# Editing an antibody against an HMA domain

The target was an HMA domain-containing protein from Bacillaceae.

Target sequence: MAEKTIYVREAVDGKPIQEIENILNQMNGIERVLIDTDDGEVKIEFDEEKVSTDQIISALKQHEFHL

Starting antibody Fv, numbered sequentially along each chain: VH: QVQLQESGPGLVKPSETLSLTCTVSGGPKISGRFPWGWIRQPPGKGLEWIGSIYNAESTYYNPSLKSRVTISVDTSKNQFSLKMNSMTAADTAVYYCAREDYVLTLKGSYYMSFYIKYWGQGTLVTVSS VL: QSALTQPPSVSGAPGQRVAISCTGSSANVGALQDAHWYQQLPRTAPKLLIYGNRYRPSGVPDRFSGSQSGTSASLVITGLQPEDEADYFCQSAKGESSRWVFGTGTKVTVL

In silico complex, binder last:
Amino acid sequence: MAEKTIYVREAVDGKPIQEIENILNQMNGIERVLIDTDDGEVKIEFDEEKVSTDQIISALKQHEFHL
Amino acid sequence: QVQLQESGPGLVKPSETLSLTCTVSGGPKISGRFPWGWIRQPPGKGLEWIGSIYNAESTYYNPSLKSRVTISVDTSKNQFSLKMNSMTAADTAVYYCAREDYVLTLKGSYYMSFYIKYWGQGTLVTVSS
Amino acid sequence: QSALTQPPSVSGAPGQRVAISCTGSSANVGALQDAHWYQQLPRTAPKLLIYGNRYRPSGVPDRFSGSQSGTSASLVITGLQPEDEADYFCQSAKGESSRWVFGTGTKVTVL
């Protein structure tokens, strides 16, 4: 069990948040997602044996989110 | 700094309808993304969820109250409202409006776990017998 | 329907550690996978203290911490201060249904 906190510039609006949640839901090993819409804080709990921090960051950047 | 302010009568007669409005200011406008809720607390007692609204077609109620509660939203005024019919002395409480948020859980079953991010100041409603 | 069980009261001297348990029924074991906590100072509205078992919103001191194990959640206050004297409620809610459940509440007294 690992945890990563990132800030996503777009995660202050409903549609970008839904896209982020959809991206993460498709990744095997993501366990919990907490998004603070006030400042775009995204906390991600994941199984580090199934997915890495780099994979999470890459997936979001591939969908053009700004980290 | 989201602020929520309840408004409405502080005194309601038995059998009448309570009508409360929550005005949202200082932050994002009411949209369909996050629910907005009503909670009550009888004096000196615990907290009870009344219901939550995303939008006109997505409204959820405590089953014990569902038959007499209606929650609605007016996005043009950035307000949401509570109507509760057939008030009795047991309904005397401080009523809070709230902005909710959630934790998304993906391990096992997909589900959302809701919590209250911002509470209103609360308004005491007394039902006189 | 059944509230989450909390002790009615706990007390401690300034600087001490107090812990508040929050227990779900065995029939609702999954109801405490995500516990949330509120502090209610006398004659005020509740305020979010902990969400998602252990996360503090901005402005909540790190002497407040939360954890979850099995059917129980716990709120711990270290370095107890006089201003921590308040009622504390745990809460869980799952999905869109009537699964909103508050704890019975715990009064913290600072001696």

Every structure and outcome here came from computer prediction, and none was confirmed by experiment.

## CDR-H3 and the target's helix

The first trial changed VH Leu106 to Asn and VH Tyr110 to Lys, and it scored below the parent, our running best. Residues without a VH or VL label belong to the target. The leucine had nestled against Asn25, Ile30 and Glu31, whereas asparagine kept only the backbone hydrogen bond to Glu31. The lysine still touched Asn25, but VH Lys107 lost hold of Glu31. Lost packing was a plausible cause, though neither edit could be blamed alone.

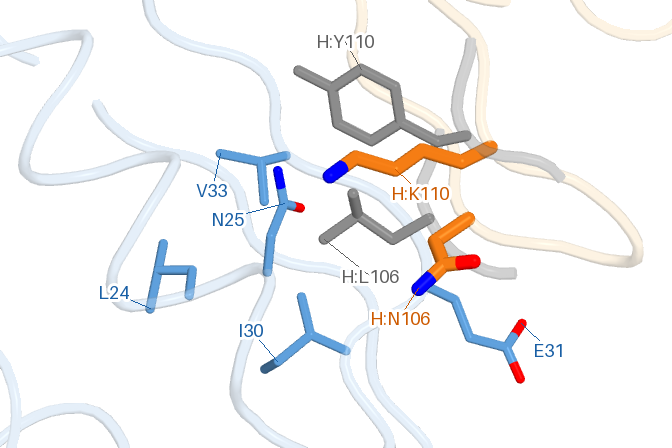
VH Leu106 to Asn and VH Tyr110 to Lys near Asn25, Ile30 and Glu31, with old side chains gray, new ones orange and the target blue. Dashes in these pictures mark polar contacts in a single prediction; the text goes by what most predictions agree on, which may be fewer bonds.

VH Tyr102 to Arg also scored below the parent. The tyrosine had both lain against Glu21, on the helix, and hydrogen-bonded to it. Arginine offered a salt bridge instead, but complementary charge apparently could not replace the ring's fit.

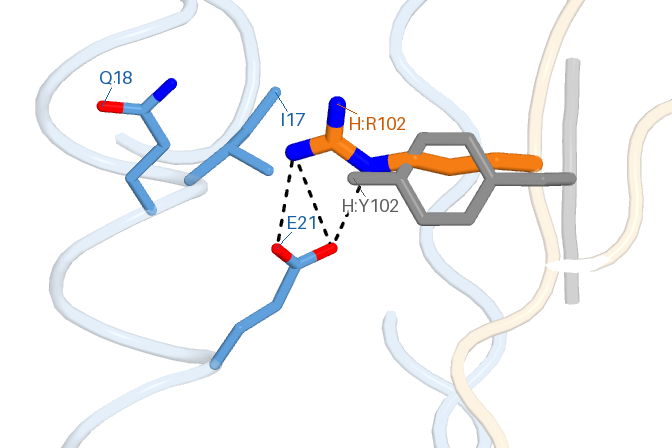
VH Tyr102 to Arg beside Ile17, Gln18 and Glu21.

## CDR-L2, CDR-H1 and the flanks of CDR-H3

With VL Arg54 to His, in CDR-L2, the score stayed about level. Arginine had formed salt bridges with Glu3 and Glu45 on the target's strands, while histidine made just a hydrogen bond to Glu3. Those bridges seemed dispensable.

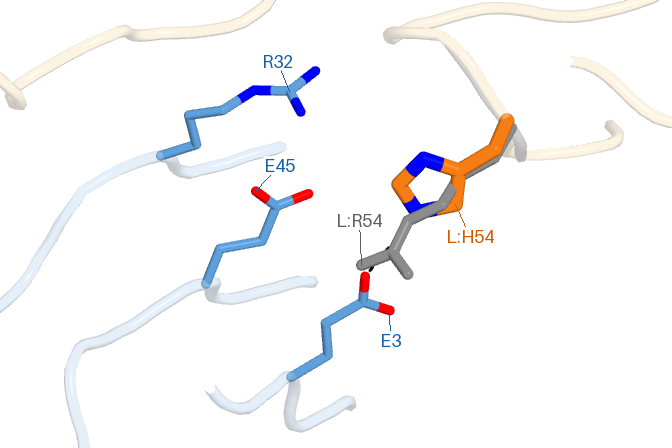
VL Arg54 to His with Glu3, Arg32 and Glu45.

Next came VH Arg33 to Tyr, in CDR-H1, which scored above the parent and replaced it. Arginine had touched Gly14, bonded to its backbone and formed a salt bridge with Glu21. Tyrosine lay against both Gly14 and Gln18 and reached Glu21 with a hydrogen bond. Glycine leaves room on a helix surface, and a flat ring probably covered that patch better.

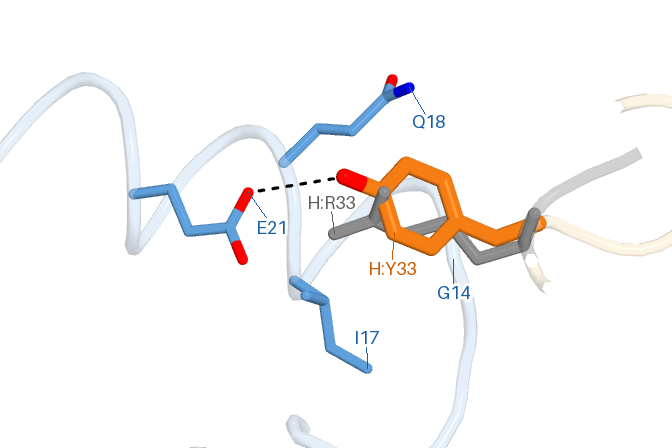
VH Arg33 to Tyr alongside Gly14, Ile17, Gln18 and Glu21.

Changing VH Met112 to Tyr made little difference to the score. This CDR-H3 methionine had no lasting contact with the target, and the tyrosine merely grazed Glu21, presumably too lightly to matter.

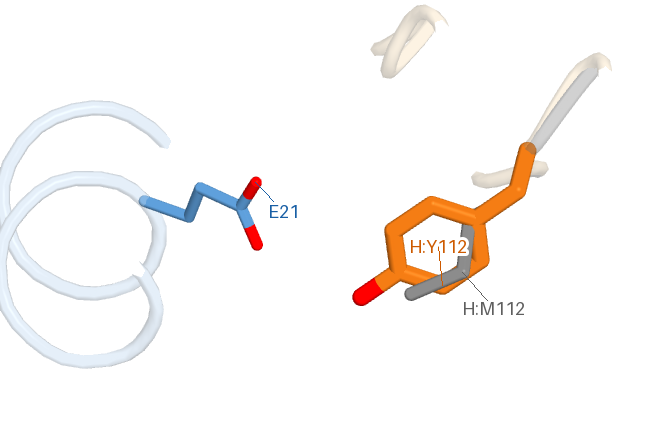
VH Met112 to Tyr near Glu21.

VL Tyr55 to Ile, back in CDR-L2, scored far below the parent. The tyrosine had spread across Glu3, Leu34 and Lys43 and hydrogen-bonded to Glu3 and Glu45. Isoleucine, shorter and without a hydroxyl, kept only the contact with Lys43. This face of the sheet appeared to need a side chain that was both broad and polar at its tip.

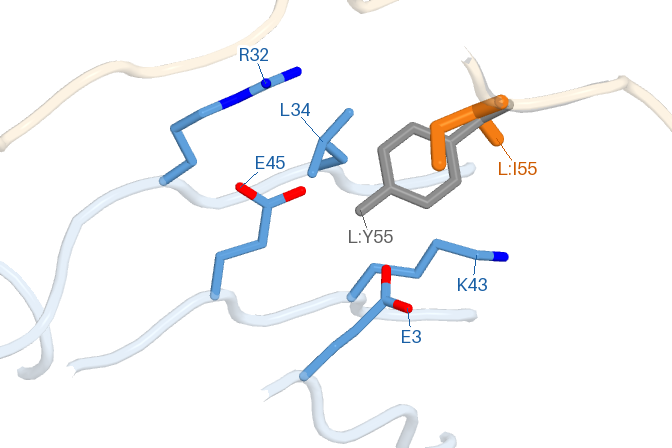
VL Tyr55 to Ile facing Glu3, Leu34, Lys43 and Glu45.

Next door, VL Arg54 to Lys scored on a par with the parent. Lysine kept the salt bridge to Glu3 and gave up the one to Glu45. So of two neighbors reaching the same glutamates, the arginine looked much easier to replace than the tyrosine.

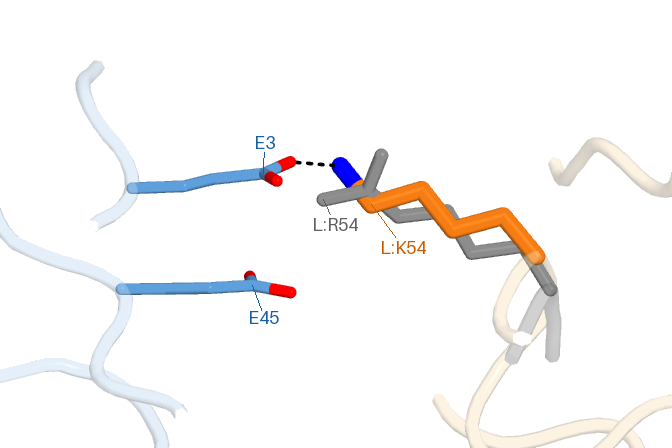
VL Arg54 to Lys beside Glu3 and Glu45.

The charge reversal VH Asp101 to Lys left the score essentially unchanged. In CDR-H3, the aspartate had only brushed Ile35. Lysine gained a hydrogen bond to Thr37 in a target loop, but VH Arg99 lost its own bond to that threonine, and VH Thr105 came away from Arg32. The gain and losses may have cancelled.

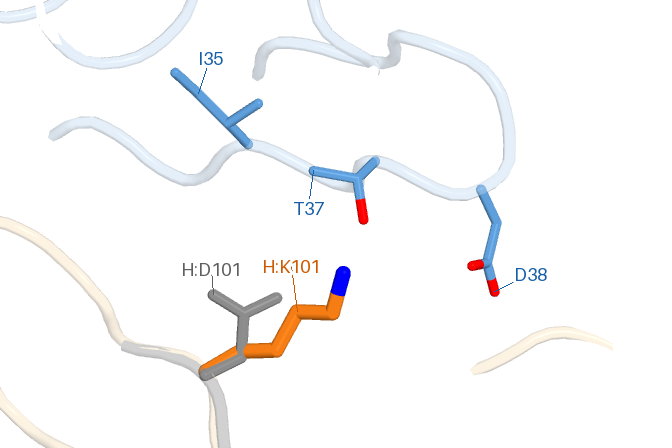
VH Asp101 to Lys near Ile35, Thr37 and Asp38.

## The strand edge and the rim

VH Thr105 to Ile, in CDR-H3, scored above the parent and was carried forward. Both residues rested against Arg32, so the contacts did not explain the gain. Both also branch close to the backbone, which suits an extended chain, and isoleucine's larger nonpolar surface may have better matched the hydrocarbon stem of the arginine.

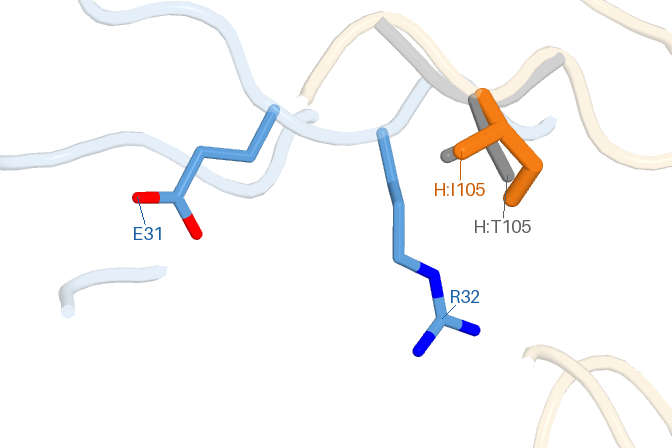
VH Thr105 to Ile beside Glu31 and Arg32.

The following trial paired VH Ser31 to Asp, in CDR-H1, with VL Gln33 to Thr, in CDR-L1. Scoring above the parent, it became the new one. Neither original residue had held a steady contact; afterwards the aspartate just skimmed Gly14, and the threonine remained uninvolved. Elsewhere, VH Phe34 settled against Gly14, while VH Arg99 lost its salt bridge to Asp38 and VH Ile105 its packing on Arg32. These mixed changes gave no clear explanation, and the credit belonged only to the pair.

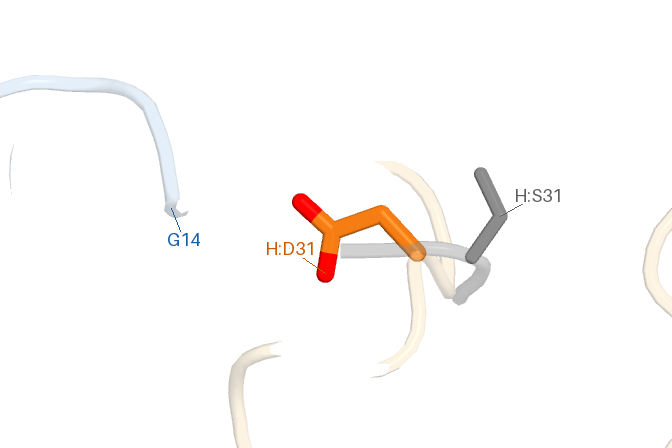
VH Ser31 to Asp near Gly14, with the old binder laid onto the new pose.

For VH Tyr111 to His, the score hardly moved. Neither ring engaged the target in any sustained way from this part of CDR-H3.

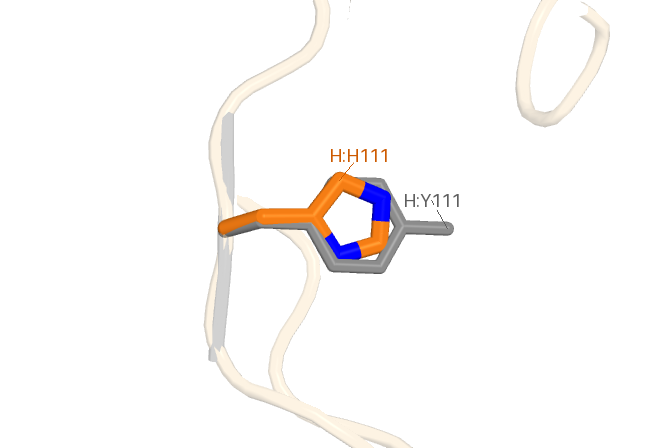
VH Tyr111 to His, with no target residue close enough to draw.

VL Arg54 to Lys, tried again on the updated parent, once more scored about even. As before, the bridge to Glu3 survived and the one to Glu45 went, reinforcing the impression that the latter added little.

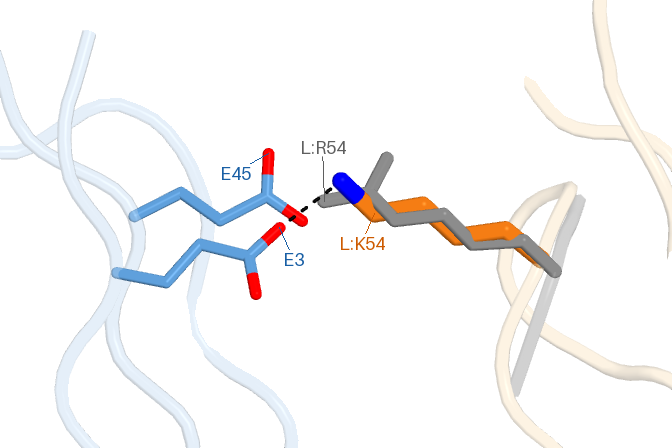
VL Arg54 to Lys with Glu3 and Glu45.

In CDR-L3, VL Ser98 to Asn scored neither clearly above nor below the parent. Neither side chain made steady contact with the target. VH Phe34 slipped off Gly14 at no evident cost, which cautioned against crediting that contact for the earlier gain.

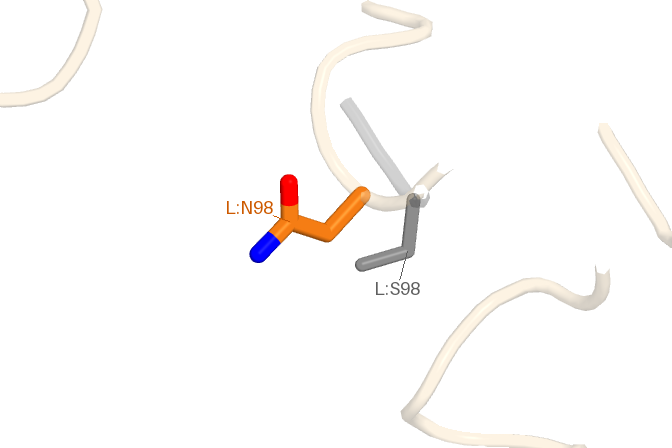
VL Ser98 to Asn, with no target residue near enough to show.

## CDR-H3 between helix and strand

VH Leu106 to Ile roughly matched the parent's score. Isoleucine preserved the packing against Asn25, Ile30 and Glu31 and the backbone bond to Glu31, and VH Lys107 added a salt bridge to that glutamate without visible benefit. Taken with the asparagine trial, this suggested a site that liked a nonpolar side chain of this size, however it branched.

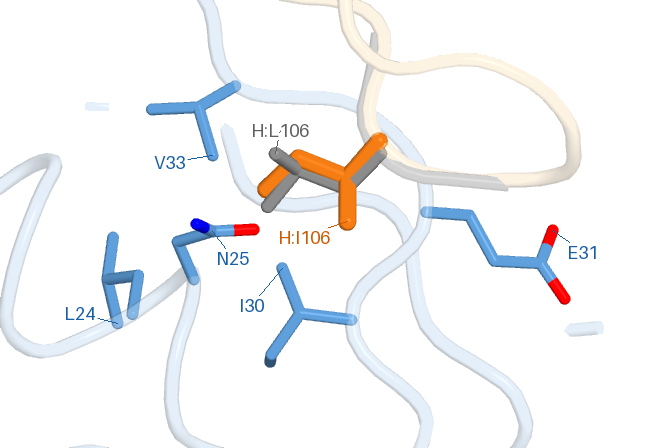
VH Leu106 to Ile among Leu24, Asn25, Ile30, Glu31 and Val33.

VH Tyr102 to Glu fell far below the parent. The ring's packing and hydrogen bond gave way to a negative charge close to Glu21. VH Asp101 also ended up near the like-charged Asp36, and new contacts from VH Asp101 to Thr37 and VH Val103 to Arg32 did not compensate. Since arginine had fallen short here too, losing the tyrosine was probably costly in itself, with repulsion adding to the damage.

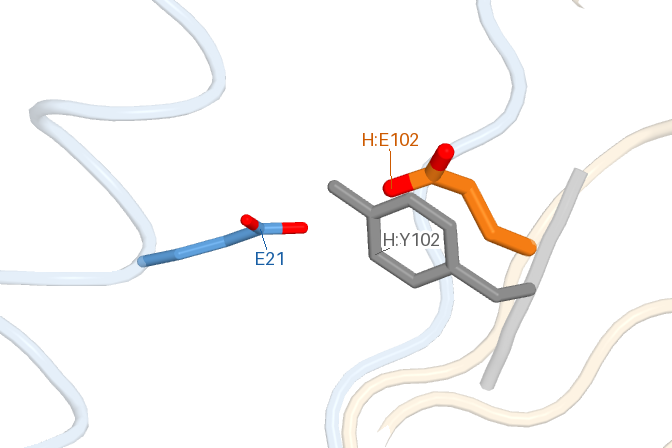
VH Tyr102 to Glu beside Glu21.

The edit VH Leu104 to Tyr gave a score below the parent's. Leucine had fitted against both Glu21 on the helix and Val33 on the strand. Tyrosine retained the Glu21 contact and the backbone hydrogen bond to Val33, but no longer packed against the valine. The larger, stiffer ring was likely a poor shape for that space.

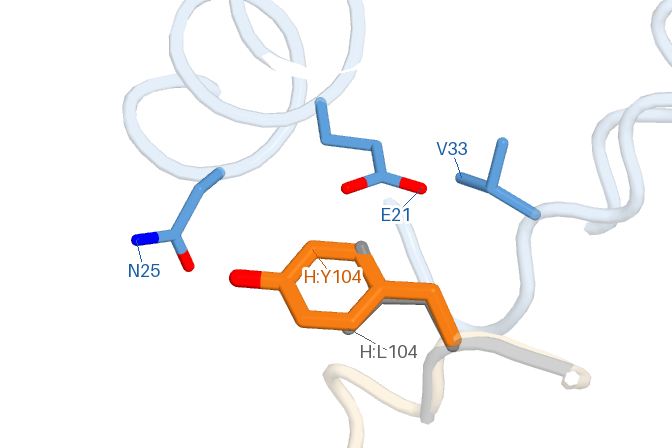
VH Leu104 to Tyr near Glu21, Asn25 and Val33.

## The whole interface

The best design carried VH Ser31 to Asp, VH Arg33 to Tyr, VH Thr105 to Ile and VL Gln33 to Thr. It scored far above the starting antibody, and its interface was predicted with confidence.

Its sequence was: VH: QVQLQESGPGLVKPSETLSLTCTVSGGPKIDGYFPWGWIRQPPGKGLEWIGSIYNAESTYYNPSLKSRVTISVDTSKNQFSLKMNSMTAADTAVYYCAREDYVLILKGSYYMSFYIKYWGQGTLVTVSS VL: QSALTQPPSVSGAPGQRVAISCTGSSANVGALTDAHWYQQLPRTAPKLLIYGNRYRPSGVPDRFSGSQSGTSASLVITGLQPEDEADYFCQSAKGESSRWVFGTGTKVTVL

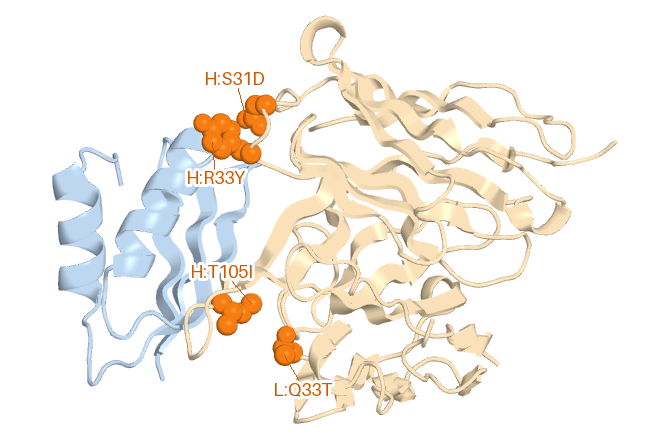
The final complex, with the target pale blue, the binder pale orange and side chains that differ from the start as orange spheres.

So what did this target want? The predictions favored a CDR-H3 running along its strand, with backbone hydrogen bonds to Glu31 and Val33, and aliphatic side chains: leucine at VH 104, isoleucine at VH 105, and either at VH 106.

They also favored tyrosine in three places. VH Tyr102 met Glu21, and VL Tyr55 spanned Glu3, Leu34, Lys43 and Glu45, each combining packing with hydrogen bonding. VH Tyr33 covered Gly14, Lys15 and Gln18 in the final model, although its bond to Glu21 had gone. Salt bridges from VH Lys117 to Asp36 and VL Asp34 to Arg32 persisted, but were never tested by an edit.

The substitutions tried at VL 54, VL 98, VH 101, VH 111 and VH 112 mattered little. What the predictions argued against was shrinking VL Tyr55, putting a bulky ring at VH 104, making the VH 106 and VH 110 pair more polar, or trading VH Tyr102 for a charge, above all a negative one beside Glu21.